# A minibinder against a Bacteroidota ankyrin repeat protein

The binder covered a largely hydrophobic surface of helices and loops, bordered by exposed backbone, on an ankyrin repeat domain-containing protein from a Bacteroidota bacterium. All structures and binding outcomes here came from computational prediction, and none was measured.

Target sequence: MVHIFVGKAHSDMEIVKELLSEHPTLLNAAHDWNFGDFETALGAASHVGYKELARYLLDQGAQANIFTAALFGKIEIVRPMLEAFPLTLHAKGPHGFTLLHHAEQGGEDAAEVLEYLRSLGATETKVKLY

Starting binder, 72 residues: QELSEEEKKELFDELALEEKEEQGLTDEQYQEFYNKIYKLLFEENFELMIVQNPETGNEYLYFGGFLIKYLQ

The two are predicted to dock like this:
Amino acid sequence: MVHIFVGKAHSDMEIVKELLSEHPTLLNAAHDWNFGDFETALGAASHVGYKELARYLLDQGAQANIFTAALFGKIEIVRPMLEAFPLTLHAKGPHGFTLLHHAEQGGEDAAEVLEYLRSLGATETKVKLY
Amino acid sequence: QELSEEEKKELFDELALEEKEEQGLTDEQYQEFYNKIYKLLFEENFELMIVQNPETGNEYLYFGGFLIKYLQ
Repeated sequence: MVHIFVGKAHSDMEIVKELLSEHPTLLNAAHDWNFGDFETALGAASHVGYKELARYLLDQGAQANIFTAALFGKIEIVRPMLEAFPLTLHAKGPHGFTLLHHAEQGGEDAAEVLEYLRSLGATETKVKLY
Repeated sequence: QELSEEEKKELFDELALEEKEEQGLTDEQYQEFYNKIYKLLFEENFELMIVQNPETGNEYLYFGGFLIKYLQ
């Protein structure tokens, strides 16, 4: 069930809503796409730039993460995280998508975060997991 | 694997202290660091979770989607 739920979170908000109503425990469930490539529904919606679904999942109580914060341009979250854990700049998101990738998917809303990440030296949008 | 609120607090305190020692933080720097991650965890609902590789049994600690520690 988790595989289908996370898979649909890349593209199909209506199926995600239906599955979540039937199986509330899917909200924070992570799917392993192999070799430690873990992804939640929020993570899936985030790296594809599906902001409407990502917002819905957050409103349902999904646990937050730094990649989703970058997508939505939350500098008030991104900056403290990188100040506390500077290596977060190089964090590997689902499938190897980086913070920079997520900020790019955020468009104008994420412009400040994008500039901040670039000022710290971020250049790659996707990295190898292995 | 979700952590109870008590388990989150215990792990959070251990994490913060280890980071203080590893980075050589002064008491003031430590308080600023602690306040930052406390806010992220408890006000911003950042995930704090242990993920286990079912094939190896290795456990990994994630904070807000960032791998911060290998537990075993």

Each variant was built on the incumbent, the best design up to that point, and compared with it. Mutations were always in the binder, and target residues are identified as such.

## The central loop

With proline in place of Phe46, the predicted interaction with the target was greatly weakened. This loop phenylalanine had rested against the target's Ala64, Asn65, Ile66, Ile77 and Met81, and the variant could not be placed reliably. Proline probably left that hydrophobic patch unfilled while also constraining the loop.

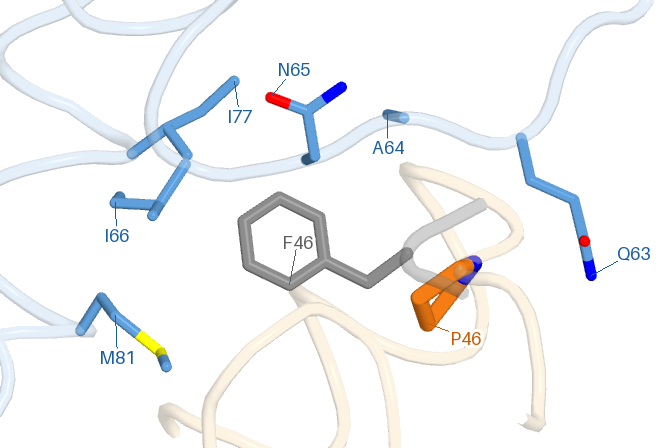
Proline in place of Phe46, overlaid on the incumbent's pose near target Ile66, Ile77 and Met81, with the old side chain gray, the new one orange and target residues blue. Each close-up shows one of several predicted models, with close polar atoms joined by dashes; the discussion ignores those that don't recur across predictions.

The predicted effect of serine in place of Glu19 and lysine in place of Phe46 was a large reduction in binding, with no dependable pose. Glu19, in the first helix, had only grazed target Ala84. A charge in the phenylalanine's nonpolar site seemed the likelier cause, although the mutations were not separated.

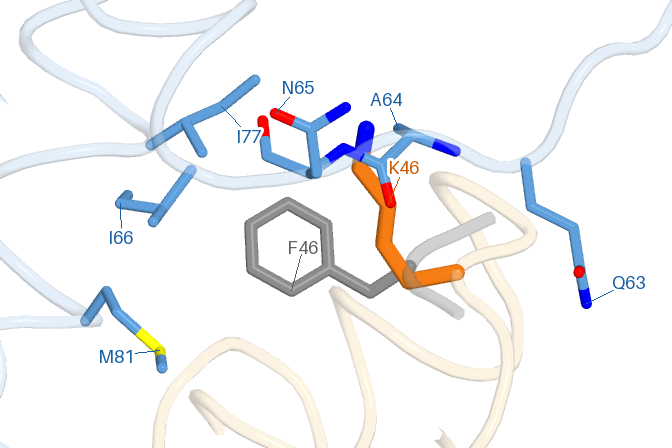
Lysine in place of Phe46, overlaid near target Ile66, Ile77 and Met81.

## The strands and second helix

With glutamine in place of Leu67, the interface was predicted to bind better, and this variant became the incumbent. Neither side chain at this third-strand position made lasting contact with the target, so the contacts did not explain the gain.

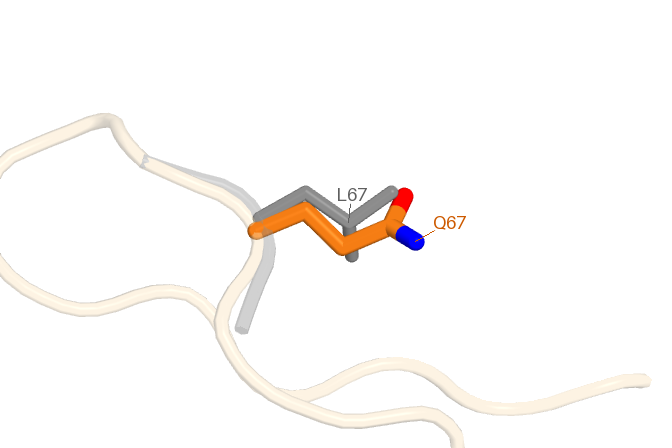
Glutamine in place of Leu67, with no target residue close enough to draw.

When serine was introduced in place of Ile37, along with tryptophan in place of Tyr60, the computed verdict was severe impairment. Ile37, in the second helix, had leaned on target Phe85, whereas Tyr60, in the second strand, had no persistent target contact. No reliable pose emerged, and this pair alone could not show which mutation was responsible.

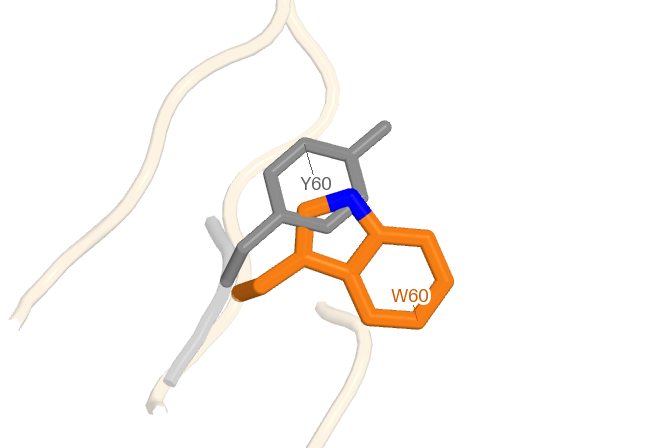
Tryptophan in place of Tyr60, overlaid on the incumbent's pose, with no target residue close enough to draw.

When the binder carried only serine in place of Ile37, its predicted affinity fell sharply and its placement was again uncertain. This mutation was therefore sufficient for the loss. A small polar side chain presumably could not replace isoleucine's hydrophobic packing against target Phe85.

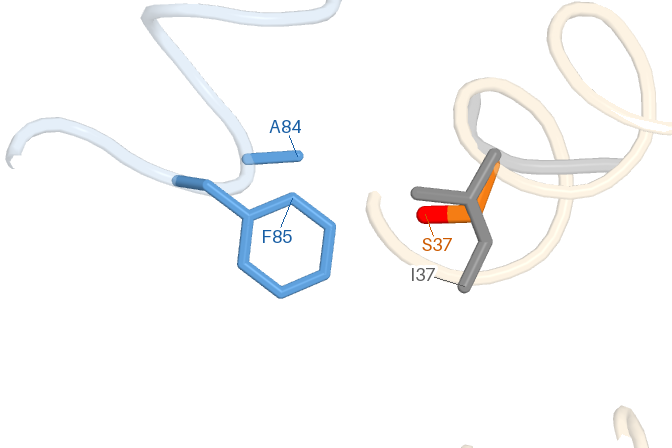
Serine in place of Ile37, overlaid near target Ala84 and Phe85.

## The first strand and adjoining loop

In the variant with arginine in place of Lys8 and leucine in place of Val51, the predicted interaction was strengthened, and both mutations were kept. Position 8, in the first helix, still only brushed target Gln63, while binder Asn45 gained packing against that residue. Leucine maintained the first strand's contact with target Phe38. Its longer reach may have improved the fit, but neither mutation could be credited alone.

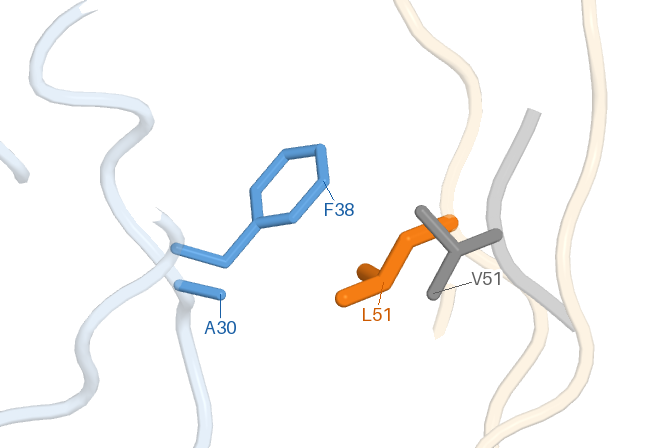
Leucine in place of Val51, near target Ala30 and Phe38.

The computed effect of tyrosine in place of Pro54 and threonine in place of Glu55 was an improvement in binding, and the pair joined the incumbent. The old loop residues had scarcely reached target Asp32 and Phe35. Tyr54 now lay against Asp32 and hydrogen-bonded to it through its own backbone, while Thr55 and binder Asn53 both settled against Phe35. Replacing proline frees a backbone NH, and threonine suits an aromatic neighbor better than a carboxylate does, so either might have helped.

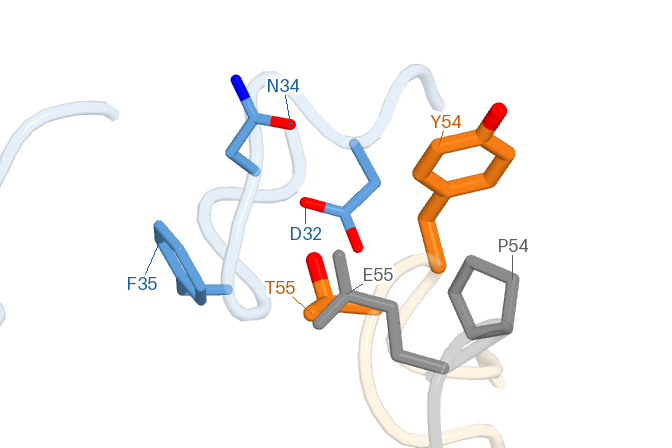
Tyrosine in place of Pro54 and threonine in place of Glu55, near target Asp32, Asn34 and Phe35.

## The hydrophobic patch and its rim

With methionine in place of Glu47, the interface was predicted to bind far worse and had no credible pose. Glu47, in the central loop, had lain against target Gln63 and shared a backbone hydrogen bond with target Ala64. Methionine could in principle make both contacts, so they did not readily explain the loss.

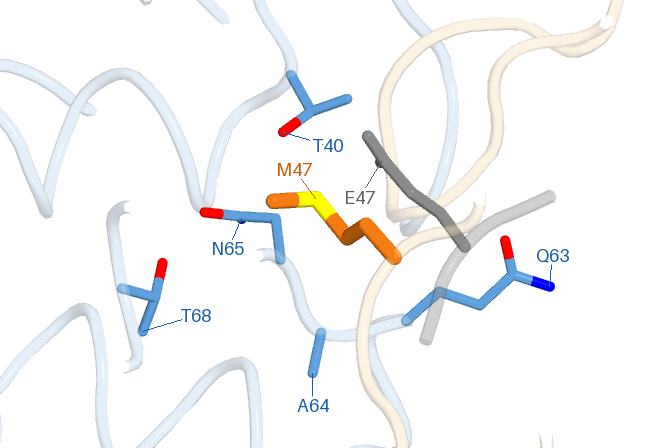
Methionine in place of Glu47, overlaid near target Gln63, Ala64 and Asn65.

Lysine in place of Leu15, together with glutamine in place of Glu44, drew a verdict of greatly impaired predicted binding. Leu15, in the first helix, had skimmed target Phe85, and Glu44, in the second, had rested on target Ile77. The variant's placement was unresolved. Glutamine preserves glutamate's shape, so a new charge near the hydrophobic core seemed more suspect, though this was unproven.

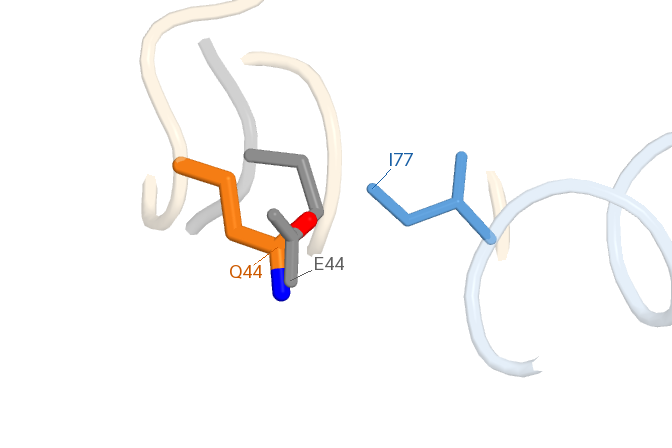
Glutamine in place of Glu44, overlaid near target Ile77.

When the binder carried tyrosine in place of Phe33 and arginine in place of Lys36, its expected affinity dropped steeply, leaving no trustworthy pose. On the second helix, Phe33 had covered target Ala84 and Phe85, while Lys36 lay on target Pro80 and formed a salt bridge with target Glu83. Both mutations were conservative, but either the added hydroxyl or the bulkier charged group may have fitted poorly.

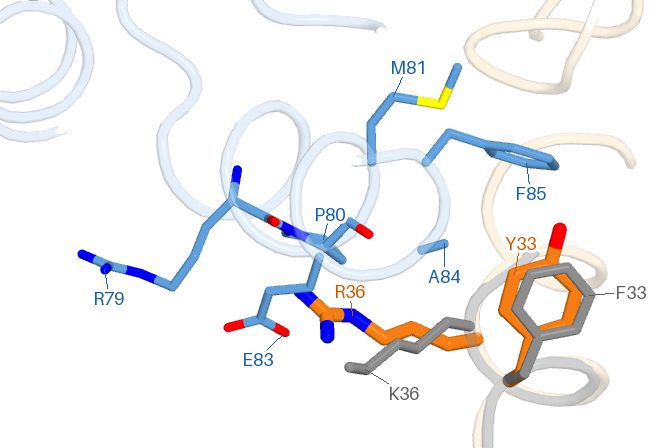
Tyrosine in place of Phe33 and arginine in place of Lys36, overlaid near target Pro80, Glu83, Ala84 and Phe85.

With isoleucine in place of Phe63, the modelled interaction was much weakened and the pose was doubtful. From the second strand, the ring had bridged target Met81 and Phe85. Hydrophobicity alone was apparently insufficient, perhaps because a shorter, branched side chain could not span both.

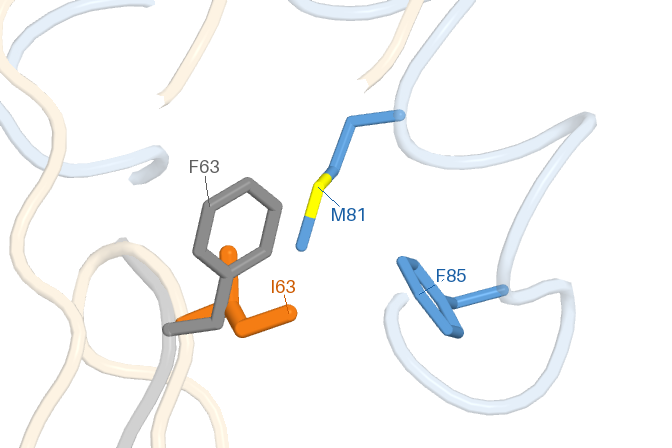
Isoleucine in place of Phe63, near target Met81 and Phe85.

## The central loop and first helix

The predicted effect of lysine in place of Gln23 and asparagine in place of Phe46 was a steep reduction in binding, without a settled pose. Gln23, in the first helix, had made only glancing contact with target Ala84. Losing the ring against target Ile66, Ile77 and Met81 was the more plausible cause, as in the earlier variants at position 46.

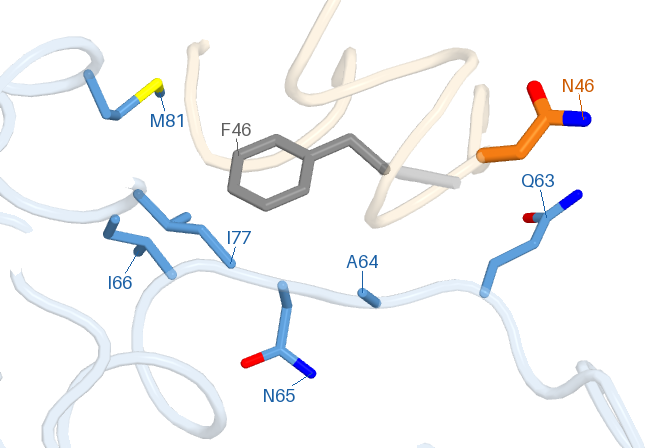
Asparagine in place of Phe46, overlaid near target Ile66, Ile77 and Met81.

With tyrosine in place of Arg8 and valine in place of Glu47, the interface was computed to bind much worse and could not be positioned reliably. Both original residues had bordered target Gln63, Arg8 only lightly. Valine, like methionine, removed the carboxylate at position 47, suggesting a preference for glutamate, although the tyrosine may have contributed.

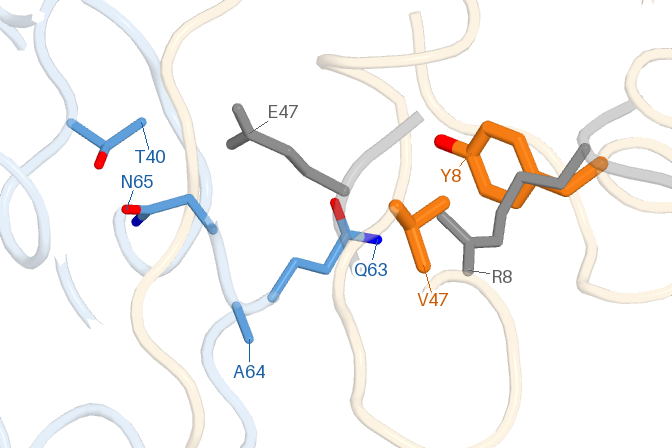
Tyrosine in place of Arg8 and valine in place of Glu47, overlaid near target Gln63, Ala64 and Asn65.

Proline in place of Phe46 was introduced again, now on the current incumbent, and the predicted verdict was severe impairment. No convincing pose remained. The mutations gained elsewhere evidently could not compensate for losing the ring's packing on the target's hydrophobic patch.

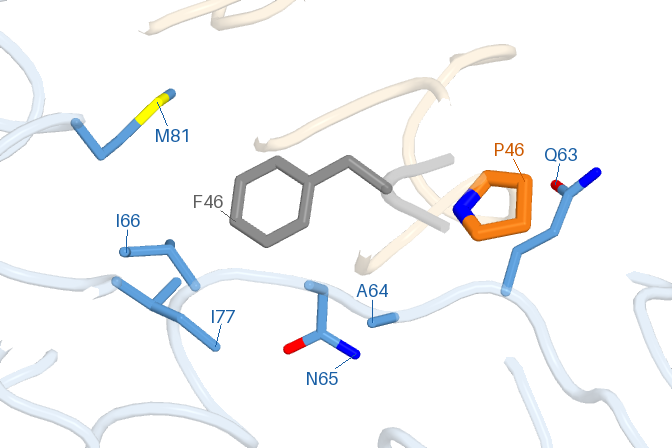
Proline in place of Phe46, overlaid near target Ala64, Ile66, Ile77 and Met81.

When the binder carried proline in place of Glu47, its predicted affinity fell a long way and its pose was uncertain. Proline lacks a backbone NH and may have disrupted the pairing with target Ala64. However, methionine and valine retained that NH and also fared badly, so loss of the glutamate side chain remained the common factor.

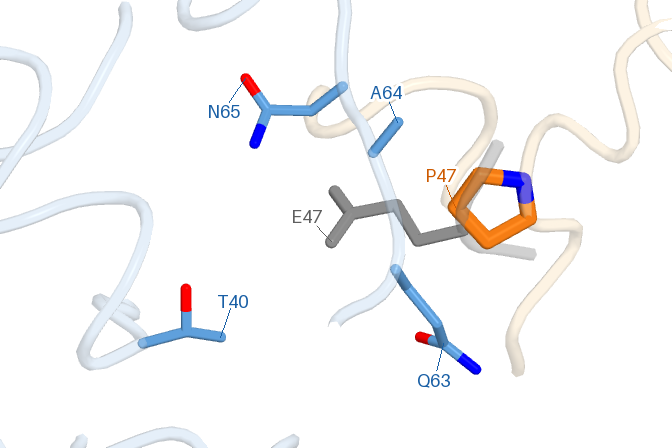
Proline in place of Glu47, near target Gln63, Ala64 and Asn65.

## Across the helices, strands and loops

In the variant with lysine in place of Leu15 and glutamate in place of Gln52, the predicted interaction was heavily weakened, with no secure placement. Leu15 had been marginal to target Phe85, as had the first strand's Gln52 to target Asp32 and Phe38. Lys15 had now appeared in two poor variants, but repulsion between Glu52 and target Asp32 was also possible.

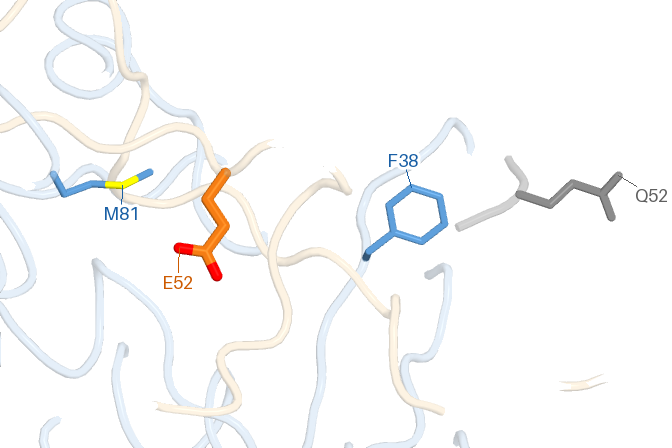
Glutamate in place of Gln52, overlaid near target Phe38 and Met81.

The computed effect of methionine in place of Phe33 and tyrosine in place of Phe46 was a major reduction in binding, and the pose was unreliable. Methionine removed a ring from target Ala84 and Phe85, while tyrosine brought a hydroxyl toward the nonpolar patch around target Ile66. Either could have been costly.

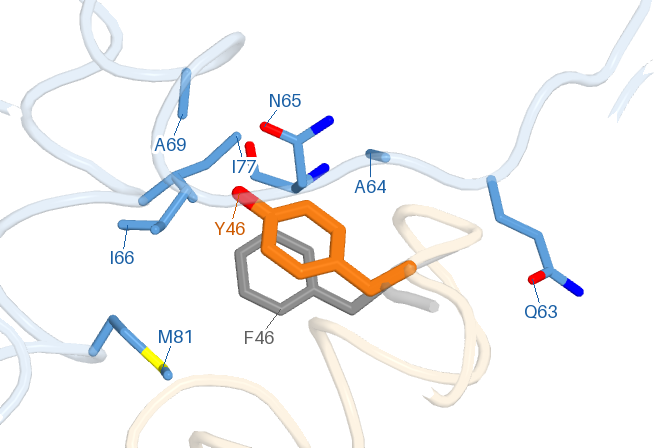
Tyrosine in place of Phe46, overlaid near target Ile66, Ala69, Ile77 and Met81.

With histidine in place of Arg8 and serine in place of Gly64, the interface was predicted to bind far worse and lacked a clear pose. Arg8 had hardly met target Gln63, but Gly64 had formed a backbone hydrogen bond with target Ile66. That loop may need glycine's small size or unusual backbone angles, though serine was not tested alone.

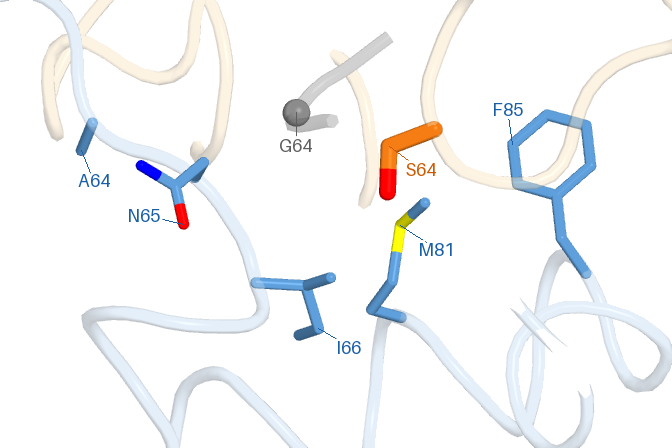
Serine in place of Gly64, overlaid near target Asn65, Ile66 and Met81.

Alanine in place of Arg8, with valine in place of Ile37, gave a predicted verdict of heavy impairment and no firm placement. Like serine, valine shortened the side chain that had reached target Phe85. Yet every variant that replaced Arg8 had also fared poorly, always with a second mutation, so its light contact with target Gln63 did not rule it out.

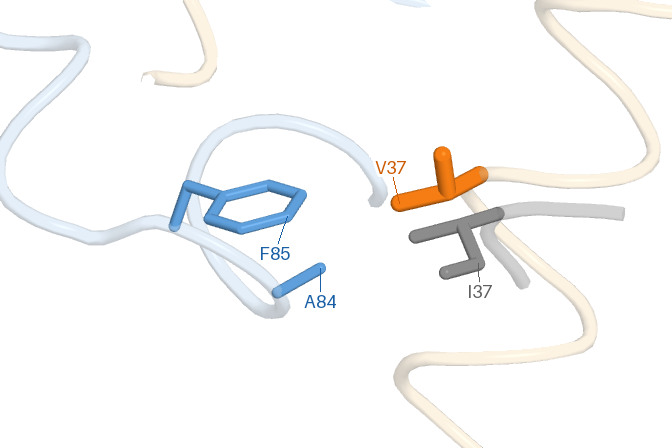
Valine in place of Ile37, overlaid near target Ala84 and Phe85.

## What the target's surface favored

The best design combined Arg8, Leu51, Tyr54, Thr55 and Gln67. It was predicted to bind far better than the start, with a confidently modelled interface.

Final binder: QELSEEERKELFDELALEEKEEQGLTDEQYQEFYNKIYKLLFEENFELMILQNYTTGNEYLYFGGFQIKYLQ

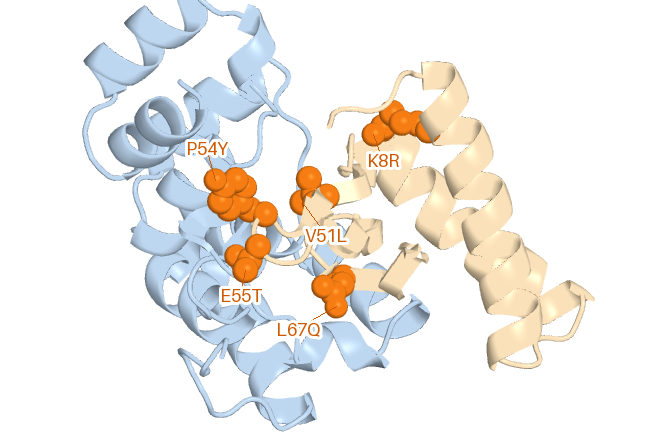
The final complex, with the target pale blue, the binder pale orange and side chains that differ from the start as orange spheres.

The predictions favored a hydrophobic core over target Ile66, Ile77, Met81 and Phe85, best supported by single mutations at binder Phe46, Phe63 and Ile37. Binder Phe33 also packed there, as did the untested Leu40, Phe66 and Ile68. At the rim, they favored keeping Glu47 and, less certainly, the Lys36 salt bridge to target Glu83. Backbone hydrogen bonds tied binder Asn45 and Glu47 to target Ala64, and binder Gly64 to target Ile66.

The predicted gains came outside the core, with glutamine at position 67, arginine and leucine at 8 and 51, and tyrosine and threonine at 54 and 55 against target Asp32 and Phe35. The predictions argued against smaller, polar or charged replacements in the core, proline in the central loop, and assuming that a conservative swap at a close contact would be harmless.